Client: My target is phosphoglycerate mutase from Bacillus: MRISFIRHGRLDSTIEPMTIISFREWMKQYDLGTTVKETPIPIETIEAIESAKLVVTSDQRRAVQSAAELLDSLSFIQNPLFREAEVSTSFYAPKWLKCKPNVWMFIGRTRWIVGYSKEVESYKEVRERARQAANMLHRYALVHGHIALVGHSYFNAMIGTELRAMGWSGSPIFHRKPWGCTTYTFHEAMDGNVLNTKLI

My starting design is an 85-residue minibinder: DDDDDDEDTLSIKDLERSLRLLKKAAAESGEEDRAEALAEVNEIYEKIGGPIHIPAFDVDSGEELKDMVDMLSEVLEEAKERARQ

Co-folded model of the target and the binder:
Amino acid sequence: MRISFIRHGRLDSTIEPMTIISFREWMKQYDLGTTVKETPIPIETIEAIESAKLVVTSDQRRAVQSAAELLDSLSFIQNPLFREAEVSTSFYAPKWLKCKPNVWMFIGRTRWIVGYSKEVESYKEVRERARQAANMLHRYALVHGHIALVGHSYFNAMIGTELRAMGWSGSPIFHRKPWGCTTYTFHEAMDGNVLNTKLI
Amino acid sequence: DDDDDDEDTLSIKDLERSLRLLKKAAAESGEEDRAEALAEVNEIYEKIGGPIHIPAFDVDSGEELKDMVDMLSEVLEEAKERARQ
Repeated sequence: MRISFIRHGRLDSTIEPMTIISFREWMKQYDLGTTVKETPIPIETIEAIESAKLVVTSDQRRAVQSAAELLDSLSFIQNPLFREAEVSTSFYAPKWLKCKPNVWMFIGRTRWIVGYSKEVESYKEVRERARQAANMLHRYALVHGHIALVGHSYFNAMIGTELRAMGWSGSPIFHRKPWGCTTYTFHEAMDGNVLNTKLI
Repeated sequence: DDDDDDEDTLSIKDLERSLRLLKKAAAESGEEDRAEALAEVNEIYEKIGGPIHIPAFDVDSGEELKDMVDMLSEVLEEAKERARQ
């Protein structure tokens, strides 16, 4: 069984240093943004989508638009279970301080992990959602063999952690570039140990 | 040995270790030594279910690391205050 995790396509977003006020606006525009069609799609990503028997997506615009670049809209299932873990920006920083978006994300994620989750899902709530998502993908893989998920870099990695705890094999380090593909595999434990060799 | 680790959370000790490593990264002149310190921070965060990739910084980004140190220090103090409540 296989689960292929795909990060949505690239958005037209600046990566230049910005103030916390500008970063809050940047986050809003990121949620409203449209994927850039001219981004090259890696061959392994195309192959994963083409070989998957079921394709699921986050219901967030950037994930749906990415899947729609490769598939008819009736050929994949949207589900809010696979939404990104939101970053709270309700923290103080000096007005003159400029940091790249990834630096602001790091600080926001750190605060979130230690319990500062005003206006967003808490870390514990997102961990539980990731467990639910992992269980759903595992059940889909039992039925379909190969599942592709078009989702988000942080939440996909959280699902991956839960899948590894369930016995799935895969890298803890995800391909986080736009369209990046990370594939997990599972070998059913009953293939050679007990069920087929002991009966007669 | 960290007895106050919860299985699914960062402890105050984990944040203190992360802060020391970021301070080390901010003080390092070599990119390899800086990247090594940041990799250790990523290892600490991995126990809570997700790696956080801190991008490498060039010479101008050394100022950003110092600002990250200051902001993480504030997060640590807020976490300590919350733990007392």

What is the site like?

Consultant: It centres on a target helix bearing Phe106, Ile107, Thr110 and Ile113, a largely hydrophobic surface. Nearby, target Arg111 and Arg127 form salt bridges with binder Glu78 and Asp8. All structures and binding outcomes here are computed, not measured.

Client: After L72A, does the binder bind more or less avidly?

Consultant: Less avidly, the predictions suggest. Binder Leu72, in helix 4, rests against target Thr110. Alanine probably leaves a hollow there, though the variant cannot be placed reliably. The starting design remains the incumbent, our best so far.

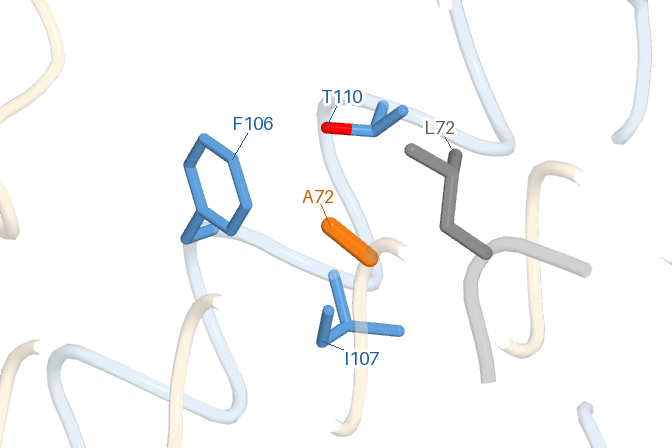
L72A, with the old side chain gray, the new one orange, and target Phe106, Ile107 and Thr110 blue. These views use one predicted model apiece and draw its polar contacts as dashes; the description keeps to bonds found in a majority of the models.

Client: Is I54V affinity-enhancing, affinity-reducing or neutral?

Consultant: Neutral, as modelled, so it is not kept. Binder loop residue Ile54 lies against target Phe106. Valine is shorter but still branched and hydrophobic, which may suffice, although its position is uncertain.

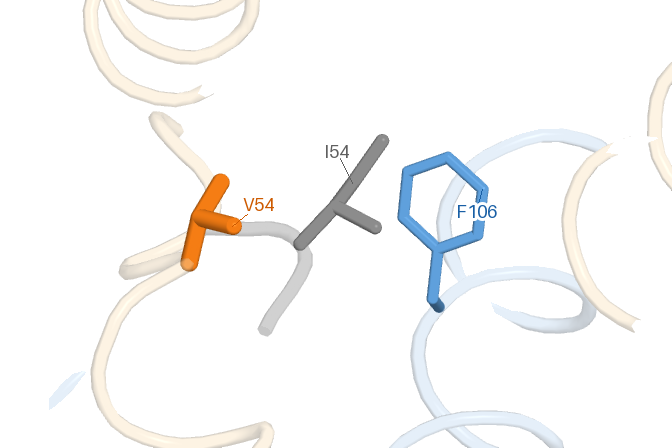
I54V beside target Phe106.

Client: True or false: L15Y would outperform the incumbent.

Consultant: False, it is predicted to underperform. Binder Leu15, in helix 1, only grazes target Thr110 and Val114. The variant has no dependable pose, but a bulky ring may not fit there.

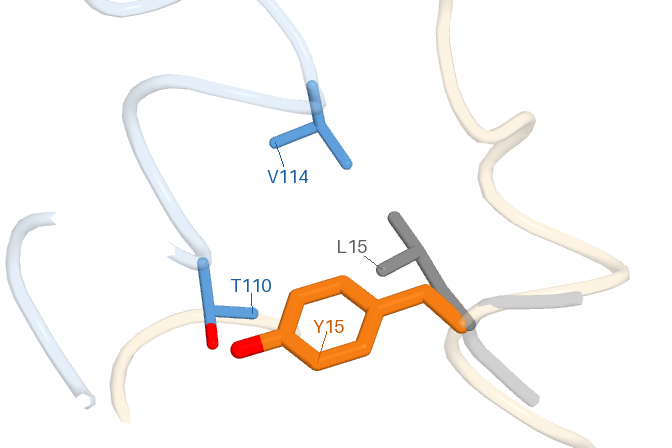
L15Y near target Thr110 and Val114.

Client: Imagine a variant differing only by Y45L. How would its affinity compare?

Consultant: Lower, by prediction. Binder Tyr45, in helix 2, presses on target Phe106 and Thr110 and hydrogen-bonds to the latter. Leucine's placement is unclear, but it lacks both the ring and the hydroxyl.

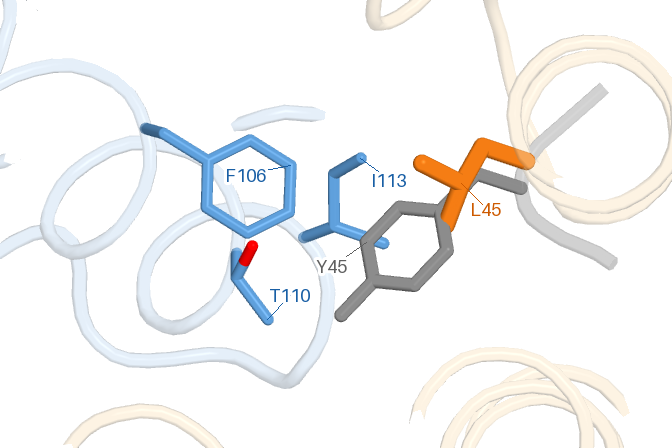
Y45L with target Phe106, Thr110 and Ile113.

Client: Does T9D make binding more or less avid?

Consultant: Less avid, as computed. Binder loop residue Thr9 has no lasting target contact, and the variant has no trustworthy pose, so contacts do not explain this loss.

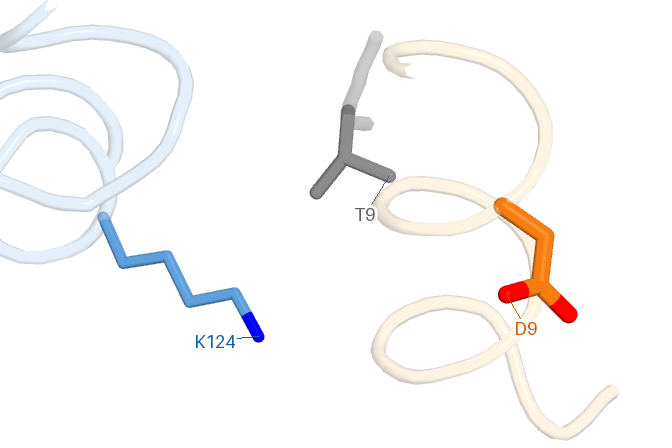
T9D laid onto the earlier design's pose, near target Lys124.

Client: How would you classify L10M?

Consultant: Neutral in predicted affinity. Leucine and methionine in this binder loop both just brush target Ile113 and Val114. Elsewhere, binder Pro51 gains packing with target Ala157, and binder Asp58 a hydrogen bond to target Asn102, but the incumbent stays.

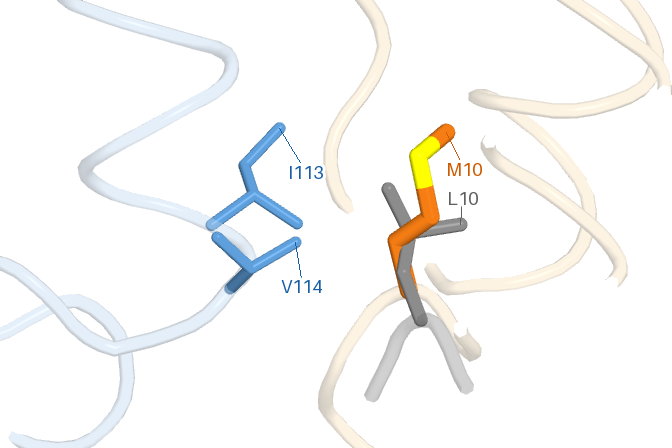
L10M beside target Ile113 and Val114.

Client: True or false: Y45K would beat the incumbent.

Consultant: False, weaker binding is expected. Lysine replaces the ring that meets target Phe106 and Thr110 with a flexible, charged chain, probably ill-suited to that surface. No clear binding arrangement emerges.

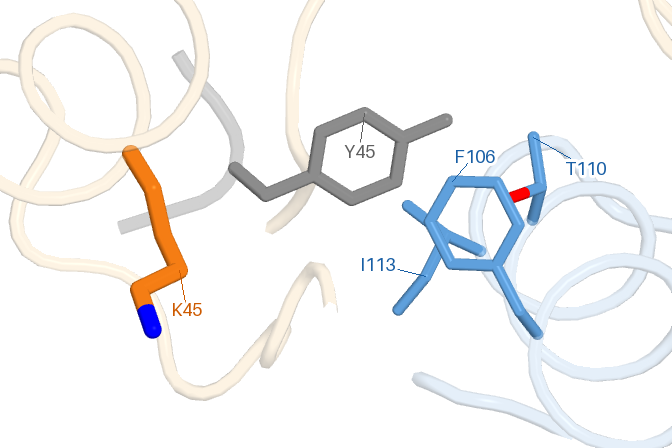
Y45K with target Phe106, Thr110 and Ile113.

Client: With G49K alone, how would affinity compare?

Consultant: It is predicted to be lower. Binder Gly49 hydrogen-bonds through its backbone to target Thr161. Glycine allows loop shapes that lysine may resist, though the variant's geometry is unresolved.

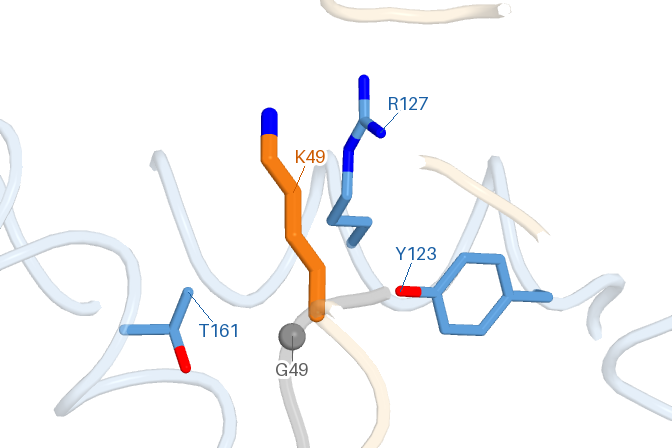
G49K near target Tyr123, Arg127 and Thr161.

Client: After M71Y, is binding more or less avid?

Consultant: Less avid, as modelled. Binder Met71, in helix 4, nestles among target Leu97, Trp104 and Ile107. Tyrosine cannot be located with confidence; its rigid ring may adapt to that cluster less well than flexible methionine.

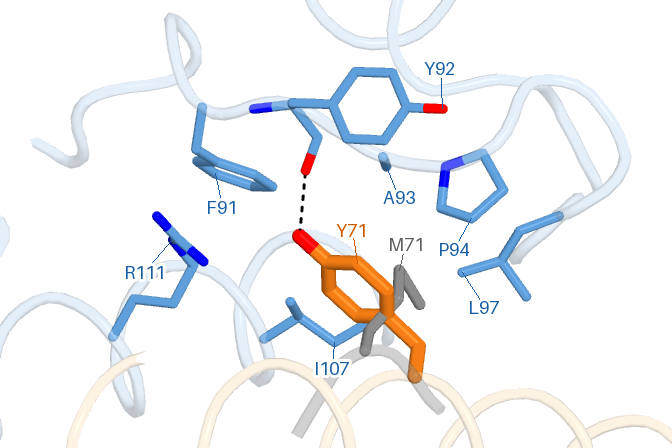
M71Y among target residues including Phe91, Leu97 and Ile107.

Client: Is Y45W enhancing, reducing or neutral?

Consultant: Affinity-reducing in the predictions, with no settled pose. Tryptophan is aromatic but larger, and lacks the hydroxyl. Since leucine and lysine also lose, the position seems to need tyrosine's particular fit against target Phe106 and its hydrogen bond to target Thr110.

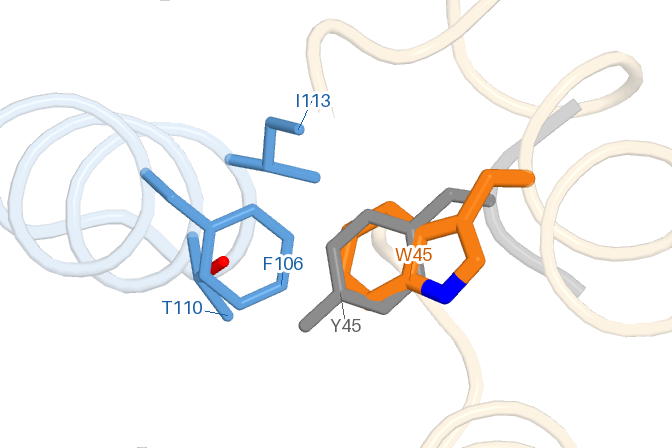
Y45W with target Phe106, Thr110 and Ile113.

Client: True or false: L15F would outperform the incumbent.

Consultant: False, it is computed to underperform. Leucine's light touch on target Thr110 and Val114 gives way to an uncertain pose. Both phenylalanine and tyrosine lose here, suggesting that the ring itself is the trouble.

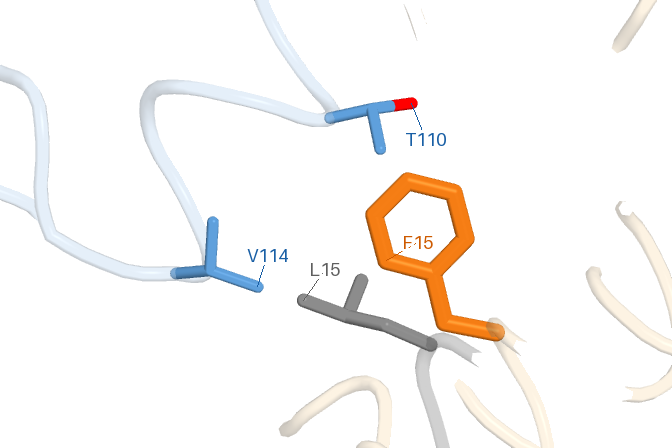
L15F near target Thr110 and Val114.

Client: Suppose the only substitution is D67H. How does affinity compare?

Consultant: Far higher, by prediction, making this the new incumbent. Binder Asp67, in helix 4, scarcely reaches target Leu97, whereas histidine packs against both Trp96 and Leu97. A mostly neutral ring probably suits these hydrophobic neighbours better than a carboxylate. Binder Leu15 also settles onto target Thr110, and binder Pro51 onto target Tyr154 and Ala157, while binder Leu22 leaves target Phe106.

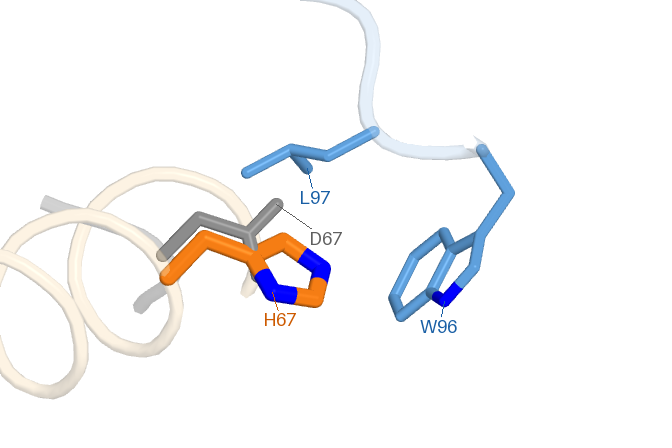
D67H beside target Trp96 and Leu97.

Client: With His67 carried forward, does E78D bind more or less avidly?

Consultant: Far less avidly, the predictions say. Binder Glu78, in helix 4, forms a salt bridge with target Arg111; aspartate merely skims target Tyr116. The charge is unchanged, so the shorter reach is the likely cause.

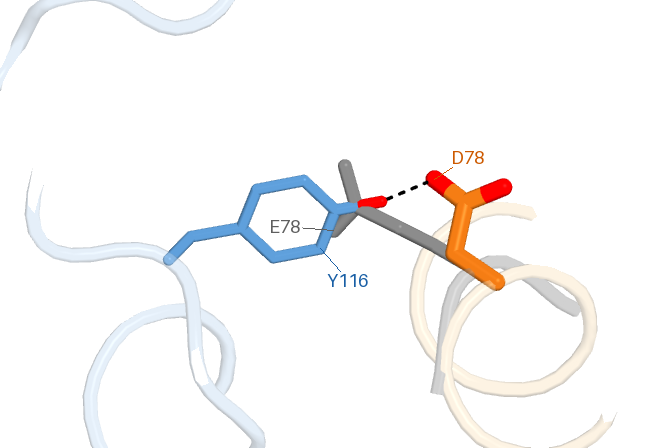
E78D near target Tyr116, with the old binder laid onto the new pose.

Client: How would you classify D58Y?

Consultant: Strongly affinity-reducing, as modelled. Binder Asp58, in helix 3, sits against target Lys100 and Asn102 and hydrogen-bonds to Asn102. Tyrosine may crowd this polar spot and forfeit that bond, but its placement is unreliable.

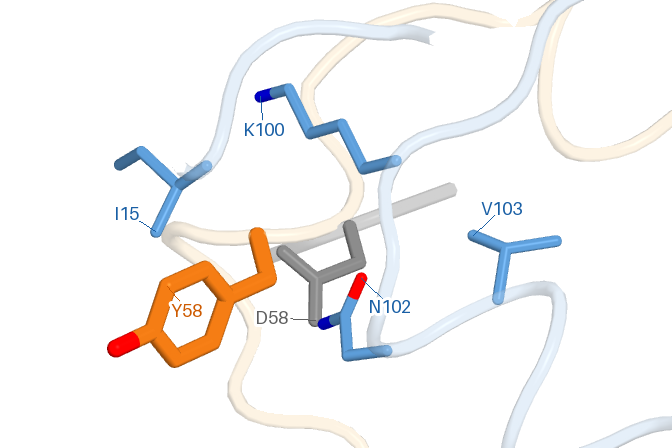
D58Y with target Ile15, Lys100, Asn102 and Val103.

Client: True or false: E64Q would beat the incumbent.

Consultant: True, by a wide predicted margin, so it joins D67H in the incumbent. Binder Glu64, in helix 4, has no stable target contact. Glutamine hydrogen-bonds to the backbone of target Lys98 and Lys100 and lies against Cys99 and Lys100. Its amide can donate hydrogen bonds, unlike a carboxylate, which plausibly explains the gain. Binder Leu10 also gains a backbone-to-backbone hydrogen bond with target Ile113, and binder Pro55 meets target Asn102 and Val103.

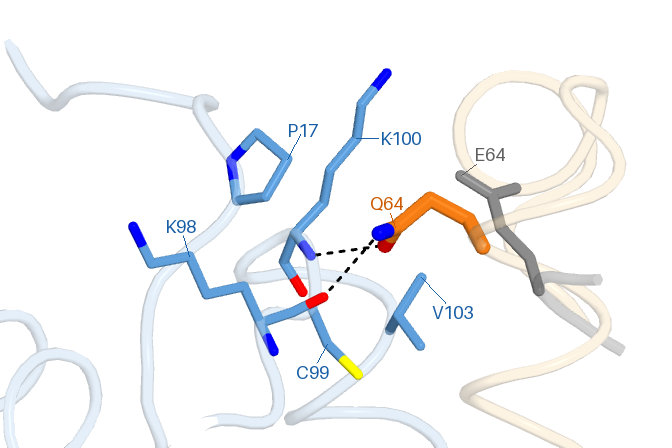
E64Q with target residues including Lys98, Cys99 and Lys100.

Client: Imagine adding only G50S. How would affinity compare?

Consultant: Roughly unchanged, as computed, so it is not kept. Binder loop residue Gly50 hardly contacts target Tyr123; serine packs there and hydrogen-bonds to target Tyr154. Binder Asp8 and Thr9 also gain contacts with Tyr123, but binder Leu10 loses its backbone bond to target Ile113, perhaps cancelling the benefit.

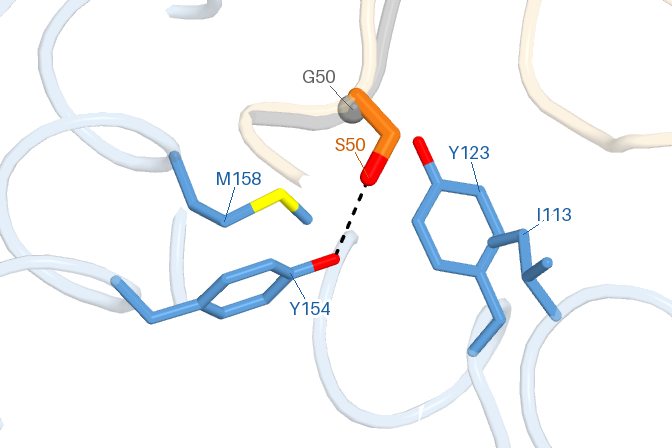
G50S among target Ile113, Tyr123, Tyr154 and Met158.

Client: After A83L, is binding more or less avid?

Consultant: Far less avid, by prediction. Neither residue at this helix 4 position holds a target contact, so the effect seems indirect. Binder His53 gains a hydrogen bond to target Arg176, but binder Leu10 loses its backbone bond to target Ile113, and binder Leu15 and Pro55 lose packing with target Thr110 and Val103, respectively. Why these shifts occur is unclear.

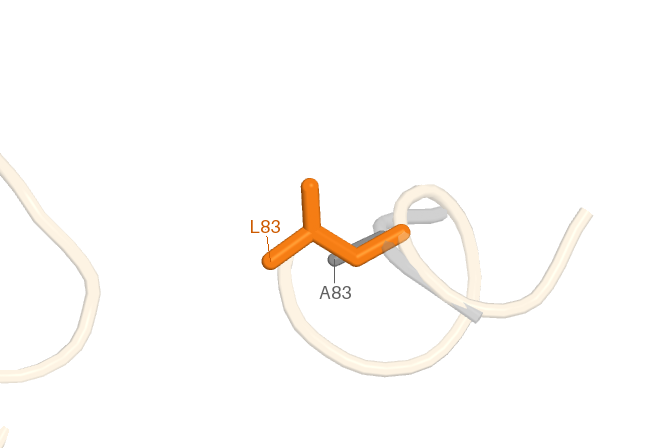
A83L with the old binder laid onto the new pose and no target residue close enough to draw.

Client: Which design is best overall?

Consultant: The one carrying D67H and E64Q, predicted to bind far better than the start, with a confidently modelled interface: DDDDDDEDTLSIKDLERSLRLLKKAAAESGEEDRAEALAEVNEIYEKIGGPIHIPAFDVDSGEQLKHMVDMLSEVLEEAKERARQ

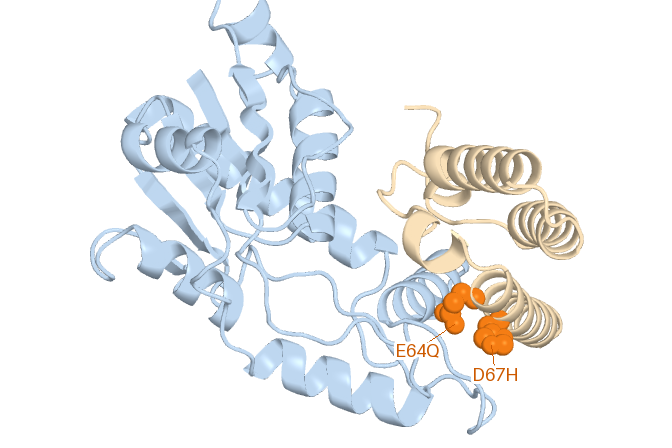
The final complex, with the target pale blue, the binder pale orange, and the D67H and E64Q side chains as orange spheres.

Client: What does this target want from a binder?

Consultant: The predictions favor hydrophobic coverage of the target helix around Phe106 and Thr110, supplied by binder Tyr45, Ile52, Ile54, Met68, Met71 and Leu72. Among the residues tried, they prefer tyrosine at 45, flexible methionine at 71, and leucine at 15 and 72. Facing the target's Trp96 to Lys100 stretch, they favor a histidine ring at binder position 67 and a glutamine amide at 64 over acids. Acids do suit positions with a partner: binder Asp58 with target Asn102, and binder Glu78 with target Arg111.

They argue against rings at binder positions 15, 58 and 71, shorter side chains at 72 and 78, and lysine in place of Gly49. They also disfavor T9D and A83L, so positions without direct contacts are not automatically free to change.